Designing an antibody Fv against an NTF2 family protein

The target is a nuclear transport factor 2 (NTF2) family protein from Actinomycetes, and the sequence used here may be a single domain of it.

Target sequence: MCEGSGTVSVLDELVRMETEGWQALTTPSGADYYDEHLTANAMMAFPFGVMGREEAVESLRAGDPWASFEISEPQVVELTDDSAILVYRASAQREGAPAYTAVMTSVFVREDGRWLLAFHQQSPT

The site spans helices, strands and loops. It includes a hydrophobic region with L25, Y34, M44, L60 and W66, a neighbouring patch at F46 and F48, and the charged residues E58, D64, R94 and E95.

The binder is an antibody Fv, whose residues are marked heavy or light and numbered sequentially along each chain. All structures and binding outcomes here are computational estimates, and none has been measured.

Starting design: VH: EVKLEESGGGLVQPGGSMKLSCVASRFDSSGYSFNWVRQSPEKGLEWVAQIWRKSLNYATHYAESVKGRFTISRDDSKSSVYLQMNNLRAEDTGIYYCTGYGHQNWGQGTLVTVSA VL: DIVMTQAAPSVPVTPGESVSISCRSSKSLLSFFGEIDLYWFLQRPGQSPQLLIYRLNNRASGVPDRFSGSGSGTAFTLRISRVEAEDVGVYYCMQGLYRPHTFGAGTKLELK

Predicted structure:
Amino acid sequence: MCEGSGTVSVLDELVRMETEGWQALTTPSGADYYDEHLTANAMMAFPFGVMGREEAVESLRAGDPWASFEISEPQVVELTDDSAILVYRASAQREGAPAYTAVMTSVFVREDGRWLLAFHQQSPT
Amino acid sequence: EVKLEESGGGLVQPGGSMKLSCVASRFDSSGYSFNWVRQSPEKGLEWVAQIWRKSLNYATHYAESVKGRFTISRDDSKSSVYLQMNNLRAEDTGIYYCTGYGHQNWGQGTLVTVSA
Amino acid sequence: DIVMTQAAPSVPVTPGESVSISCRSSKSLLSFFGEIDLYWFLQRPGQSPQLLIYRLNNRASGVPDRFSGSGSGTAFTLRISRVEAEDVGVYYCMQGLYRPHTFGAGTKLELK
Repeated sequence: MCEGSGTVSVLDELVRMETEGWQALTTPSGADYYDEHLTANAMMAFPFGVMGREEAVESLRAGDPWASFEISEPQVVELTDDSAILVYRASAQREGAPAYTAVMTSVFVREDGRWLLAFHQQSPT
Repeated sequence: EVKLEESGGGLVQPGGSMKLSCVASRFDSSGYSFNWVRQSPEKGLEWVAQIWRKSLNYATHYAESVKGRFTISRDDSKSSVYLQMNNLRAEDTGIYYCTGYGHQNWGQGTLVTVSA
Repeated sequence: DIVMTQAAPSVPVTPGESVSISCRSSKSLLSFFGEIDLYWFLQRPGQSPQLLIYRLNNRASGVPDRFSGSGSGTAFTLRISRVEAEDVGVYYCMQGLYRPHTFGAGTKLELK
């Protein structure tokens, strides 16, 4: 994907962003990370419901960190110069529980030179 | 399977102190987080305190009703979790359970009676 | 604090019948991860609570498949099919999303 030592693809950028997010979710700082990296109108969609930005950050601030995660098979759909969709598989574990696995869809937009998460959806497997 | 055993309960006067112990057997406890939960006829089941695992720097959290009076701690070399209870009140009376993360394992409980 | 409400203090049942126990939360229990952090426990006479269902609809290890959980973000149901004598006791719901973790007042399952 990189042709020179300084070249980074959109896929590589978004995988880095998503990985940083998951790393933050394994620490108490997950809420702070997403408070900085969600768009103002961000939305999360799950089998059990939909939540907006405020509810998402509040639930993270209250919740317990994950024990571990793994991201695999990332793919990107570039929509515009400032928007893209990242699709990947995730496996994550809570302390003492079987792994949760899902196909993840994250829509990123670039605002003021930064990628922010605008929409996230999970398809459990 | 994790086995939890509480001890240290008994009768104490208001204003007194008591330390509860919980021994976790059959695994390395350093990778696990623990809670204290108490049960009384008046208030039912009530979460009291939590201590996170070693990888989360043993962070602690408390119910508002016990903040400043109770201290949760652990010693992983002894596979033990503790609850130091100070300035005890009548409303602290109950059966105290040690639980694992997500409350999947419960000890048999230890009775604390705070009577005037 | 999140209030967990179990409106029925007791439910009579005949062995072999099915029963449902209800619980409501004062706030949605949907997490950032799409999980509903609602738990069910059984406390049999003289025993400590035992986890039955975690995160809405997952049975804990060793729990028979006649126990099932369901619900939405604020309204939850524990269903027990083909009730057995060993199922008598007090059933508690709990939310684990927000600290403090909070429990319902319990619903006692009694044989007729």

In the starting model, light CDR-L1 covers the hydrophobic region, while the heavy chain meets the target loops around D64 and E95. Each mutant is made from the best design so far and compared with it.

The first mutant replaces G with K at heavy position 31, and predicted affinity stays about the same. The glycine, in CDR-H1, only grazes target E95, and so does the lysine. A positive side chain could pair with that acid, but no salt bridge forms, and heavy Y32 loses its contact with E95. The replacement is not kept.

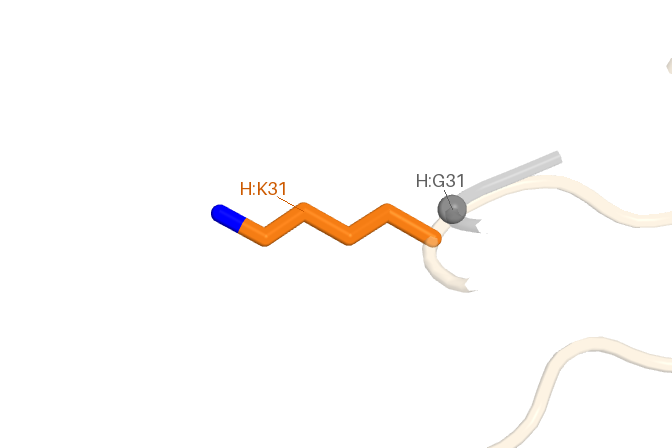
G to K at heavy position 31, with the old residue gray and the new one orange; target residues, blue in the close-ups, are too distant to be drawn here. Dashes in these pictures mark polar contacts in a single prediction; the text goes by what most predictions agree on, which may be fewer bonds.

Changing L to G at light position 30 and S to L at light position 31 leaves predicted binding essentially unchanged. Light L30 lies against target F46, G49 and M51, a contact that glycine has no side chain to maintain, and the new leucine next door only skims the surface. Light F33 trades target L60 and W66 for W22 and Q122, while light F32 loses L25. The loop seems to rearrange its contacts without net gain, and the starting design stays.

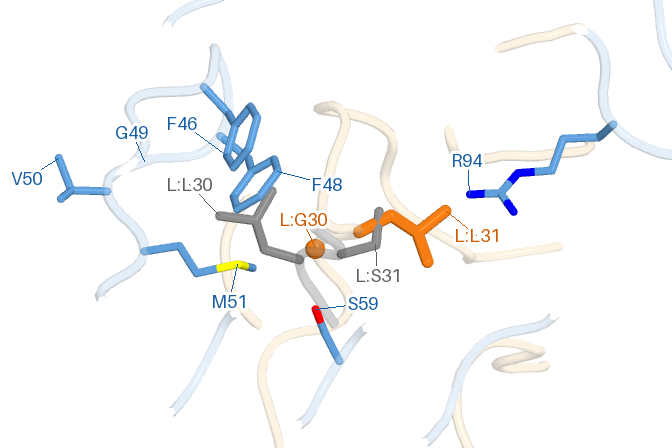
L to G at light 30 and S to L at light 31, with target F46, F48, G49, M51, S59 and R94.

With G to S at light position 34 and L to T at light position 56, the mutant comes out level in the prediction. Where glycine hardly reaches the target, serine meets P47, Y100 and P124, hydrogen bonds to Y100, and uses its backbone to bond to Y100 and Q122. In CDR-L2, however, threonine gives up the leucine's hydrophobic contact with target F48. Gains and losses may cancel, though neither replacement is tested alone. Both are left behind.

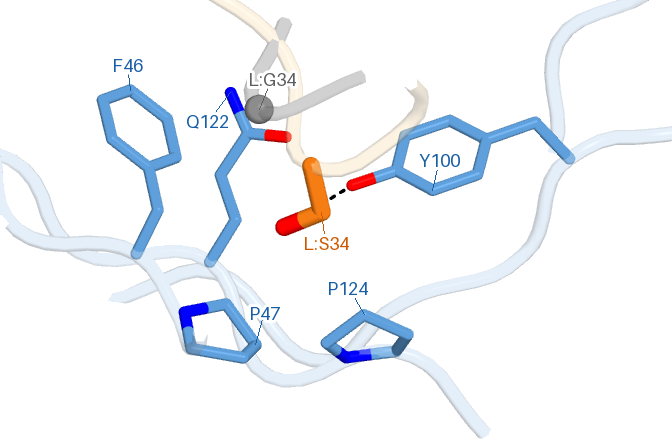
G to S at light 34, with target F46, P47, Y100, Q122 and P124.

The pairing of S to G at light position 31 with F to L at light position 32 is predicted to impair binding. Position 31 has little contact either way. Light F32, by contrast, sits among target L25, Y34, M44, A56 and L60, with its backbone hydrogen bonded to S59. Leucine retains M44, A56 and L60 but loses the rest. A smaller side chain probably fills this hydrophobic pocket less well, although the added flexibility of glycine could also matter. The mutant is dropped.

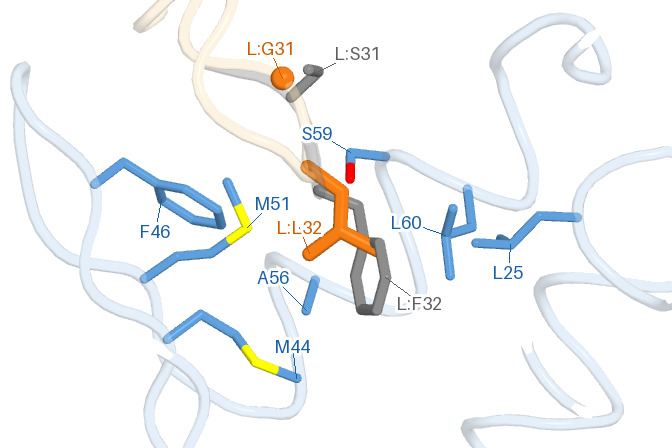
S to G at light 31 and F to L at light 32, with target L25, M44, F46, M51, A56, S59 and L60.

Replacing Y with W at heavy position 101, in CDR-H3, makes little difference in silico. Tyrosine rests against target D64 and E95. Tryptophan keeps both, reaches R94 and hydrogen bonds to D64, as heavy Q50 now also does. Meanwhile heavy Y32 loses target E95, and light F32 loses its bond to S59. The larger ring brings no net benefit on this charged surface, so tyrosine stays.

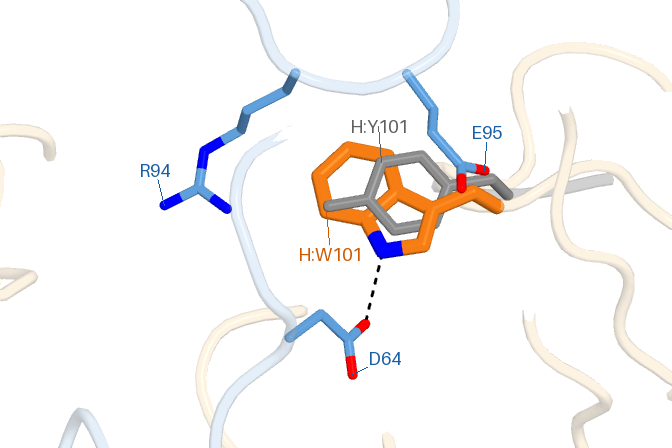
Y to W at heavy 101, with target D64, R94 and E95.

When R becomes I at heavy position 53 and L becomes Q at light position 30, predicted affinity falls sharply. The complex can no longer be modelled reliably, so only the old contacts offer clues. Heavy R53, in CDR-H2, forms a salt bridge with target E95 and a hydrogen bond to the backbone of W66, and an isoleucine side chain can do neither. Glutamine puts a polar group where light L30 meets a greasy patch. Since an earlier mutant tolerates the loss of L30, the arginine is the likelier cause, but the two are not separated. Neither replacement is kept.

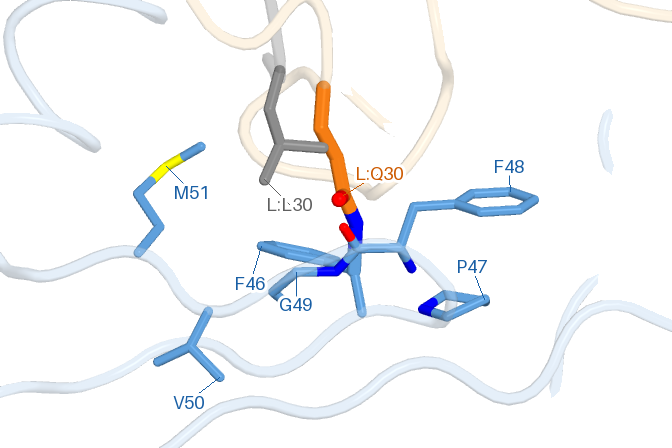
L to Q at light 30, with target F46, P47, F48, G49, V50 and M51.

A mutant with K to Y at light position 27 and I to Y at light position 36 comes out behind in the prediction. Light K27 forms a salt bridge with target E58, whereas tyrosine merely brushes E55. At light 36, tyrosine preserves the contact with target F48 and adds a hydrogen bond to its backbone. The lost charge pair is a plausible explanation, though the bulkier residue at 36 may have its own cost. The starting design remains the best design so far.

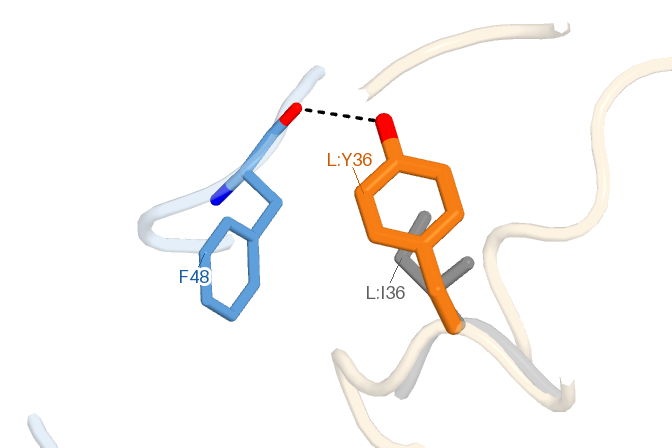
I to Y at light 36, with target F48.

Changing F to M at light position 33 and R to K at light position 99 is predicted to improve binding. Light F33 contacts target L25, L60 and W66, and methionine contacts W22, L25 and W66. Its flexible, nonpolar chain may fit among these residues more easily than a rigid ring. In CDR-L3, lysine keeps the arginine's salt bridge with target D64 but loses its hydrogen bond to the backbone of A62. Light E35 also gains contact with target W66. The credit cannot be divided between the replacements, and both are carried forward in the new best design so far.

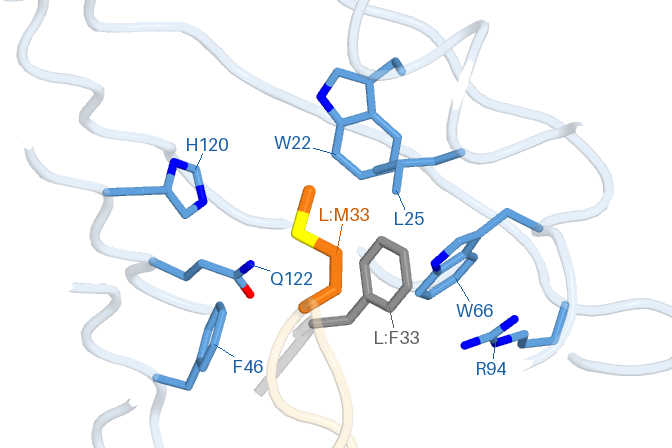
F to M at light 33, with target W22, L25, F46, W66, R94, H120 and Q122.

The replacement of S by R at heavy position 33 is expected to hurt binding. Serine hydrogen bonds to target E95 through both its side chain and its backbone. Arginine keeps the backbone bond and forms salt bridges with D64 and E95, which looks attractive, but heavy Y101 loses the hydrogen bond it makes to D64 in the best design so far. The contacts do not fully explain the result. A long side chain may crowd a spot that suits a small one, and serine is retained.

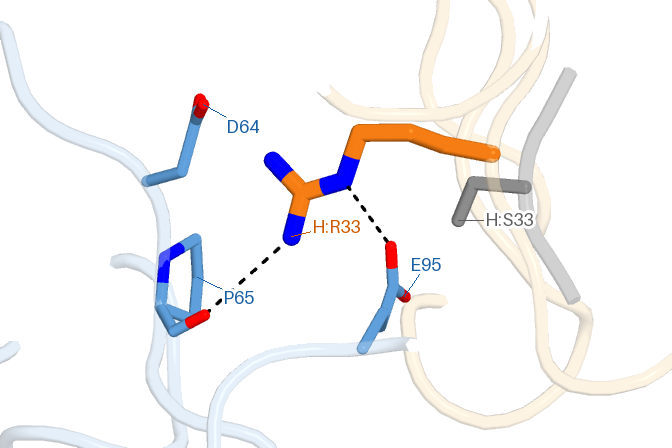
S to R at heavy 33, with target D64, P65 and E95.

With L to Y at light position 97, predicted affinity holds roughly steady. The CDR-L3 leucine has only glancing contact with target S59, A62 and G63. Tyrosine settles against them and hydrogen bonds to the side chain and backbone of S59. Across the interface, however, heavy R53 loses its bond to the backbone of target W66, which may offset the gain. The replacement is not adopted.

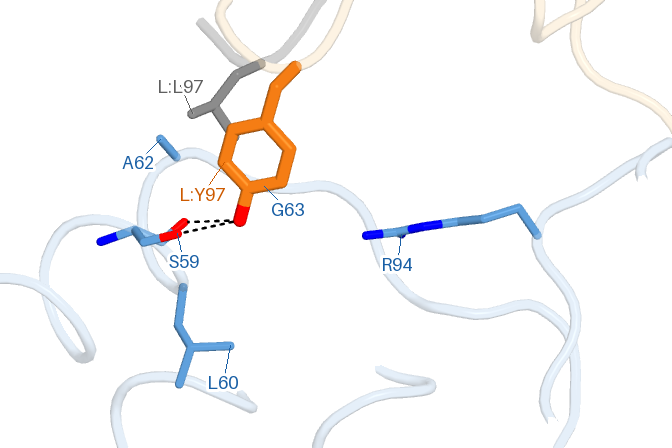
L to Y at light 97, with target S59, L60, A62, G63 and R94.

The mutant with Y to R at heavy position 101 outperforms the best design so far in silico. It gives up the tyrosine's hydrogen bond to target D64 and its contact with D64 and E95, and the arginine lies against G96 instead. Heavy Q50 takes over the bonding to D64, but that bond also appears with tryptophan at 101, without benefit. Positive charge near the acidic loops may be what sets arginine apart from both aromatic residues, although it forms no salt bridge in the model. This replacement is carried forward.

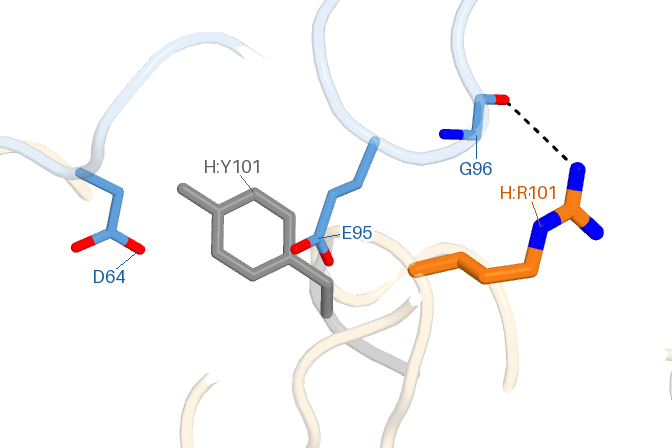
Y to R at heavy 101, with target D64, E95 and G96.

Combining G to H at heavy position 31 with L to D at heavy position 56 lowers predicted affinity. Histidine, like glycine, stays at the fringe of target E95. In CDR-H2, aspartate keeps the leucine's contact with target P65 and adds P28, but it places a charge against nonpolar proline rings. Heavy R53 also loses its salt bridge with E95. Either effect could contribute, and both replacements are discarded.

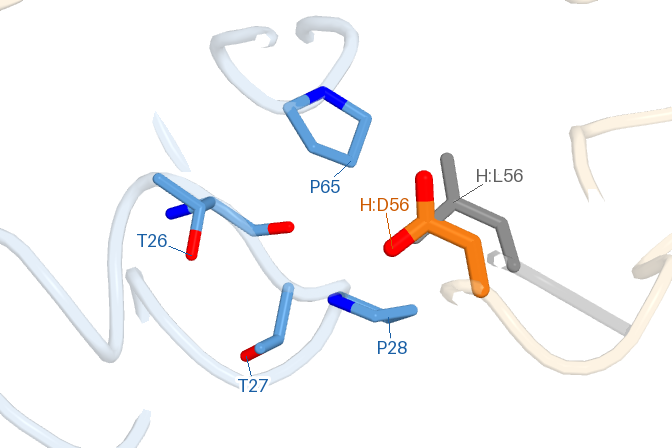
L to D at heavy 56, with target T26, T27, P28 and P65.

A mutant carrying L to I at heavy position 56 and F to L at light position 32 falls far behind in the prediction. Isoleucine remains hydrophobic and touches target P28 as well as P65. Leucine at light 32 keeps target Y34, M44 and L60 and picks up M51, but loses L25, A56 and the backbone bond to S59. Both mutants with this leucine fare worse, which suggests that the pocket prefers phenylalanine. Each has another replacement, however, and the branched isoleucine could add to the larger loss here. The mutant is set aside.

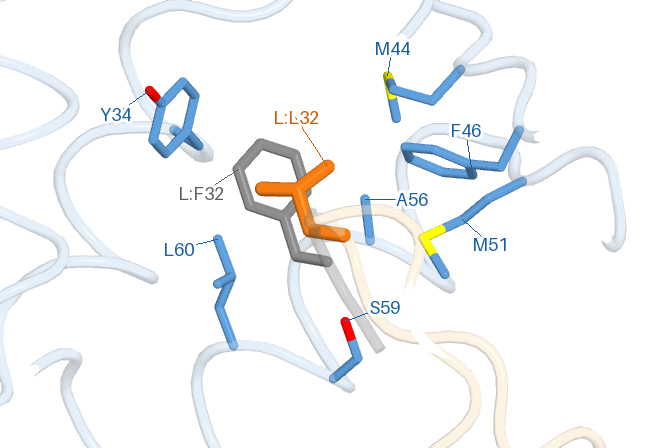
F to L at light 32, with target Y34, M44, F46, M51, A56, S59 and L60.

G to K at heavy position 31, now made in the best design so far, again has no clear effect on predicted binding. Lysine still only skirts target E95, so its charge apparently finds no partner close enough to matter. Glycine stays.

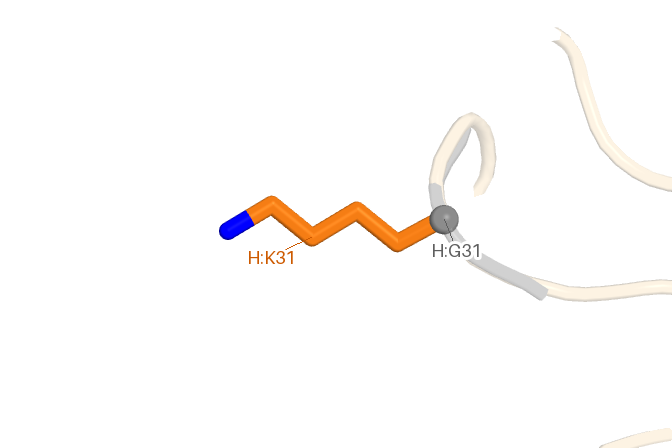
G to K at heavy 31, with no target residue near enough to be drawn.

Replacing E with P at light position 35 is expected to help binding. The glutamate touches target W66 and forms a salt bridge with R94. Proline gives up that bridge and nestles against W66 and Y100, aromatic residues that suit its nonpolar ring. It may also stiffen CDR-L1 in a useful shape. Light F32 gains target H120 and a backbone bond to Q122 while losing L25, and light M33 loses W22. Light R55 is no longer close to target R94, which probably eases repulsion between the positive charges. The replacement is kept.

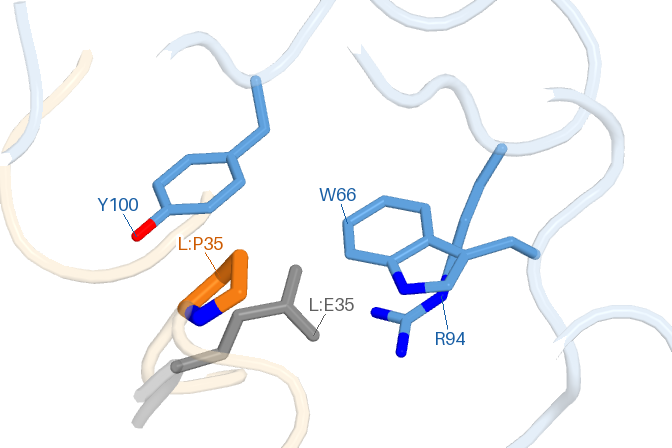
E to P at light 35, with target W66, R94 and Y100.

This last mutant is the best design overall. It carries Y to R at heavy 101, F to M at light 33, E to P at light 35 and R to K at light 99. It is predicted to bind far better than the starting design, and its interface is modelled with confidence. In that model, heavy R101 hydrogen bonds to the backbone of target G96, and light D37 supplies a salt bridge to target R94.

Final design: VH: EVKLEESGGGLVQPGGSMKLSCVASRFDSSGYSFNWVRQSPEKGLEWVAQIWRKSLNYATHYAESVKGRFTISRDDSKSSVYLQMNNLRAEDTGIYYCTGRGHQNWGQGTLVTVSA VL: DIVMTQAAPSVPVTPGESVSISCRSSKSLLSFMGPIDLYWFLQRPGQSPQLLIYRLNNRASGVPDRFSGSGSGTAFTLRISRVEAEDVGVYYCMQGLYKPHTFGAGTKLELK

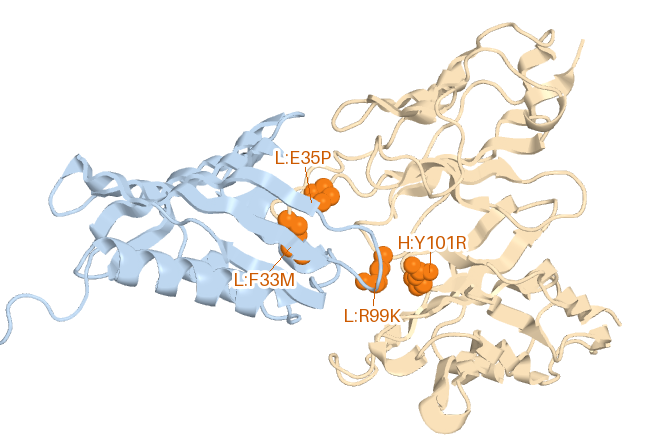
The final complex, with the target pale blue, the binder pale orange and the side chains that differ from the start as orange spheres.

Against this target, the predictions favor a hydrophobic CDR-L1: phenylalanine at light 32 among target Y34, M44, A56 and L60, methionine at light 33 beside L25 and W66, and proline at light 35 against W66 and Y100. Nonpolar residues at light 30, 36 and 56 cover target F48, and heavy W52 and L56 cover P65. Around these, the predictions favor well-placed positive charges, with light K27 at target E58, light K99 at D64, heavy R53 at E95 and heavy R101 by G96, along with a small hydrogen-bonding serine at heavy 33.

The predictions argue against arginine at heavy 33. On the evidence of paired replacements, they also discourage shrinking light F32, removing the charge at heavy 53 or light 27, and putting an acid at heavy 56. Lysine at heavy 31 and tyrosine at light 97 or tryptophan at heavy 101 offer no predicted gain. A new hydrogen bond or salt bridge is worth judging by what the rest of the interface gives up for it.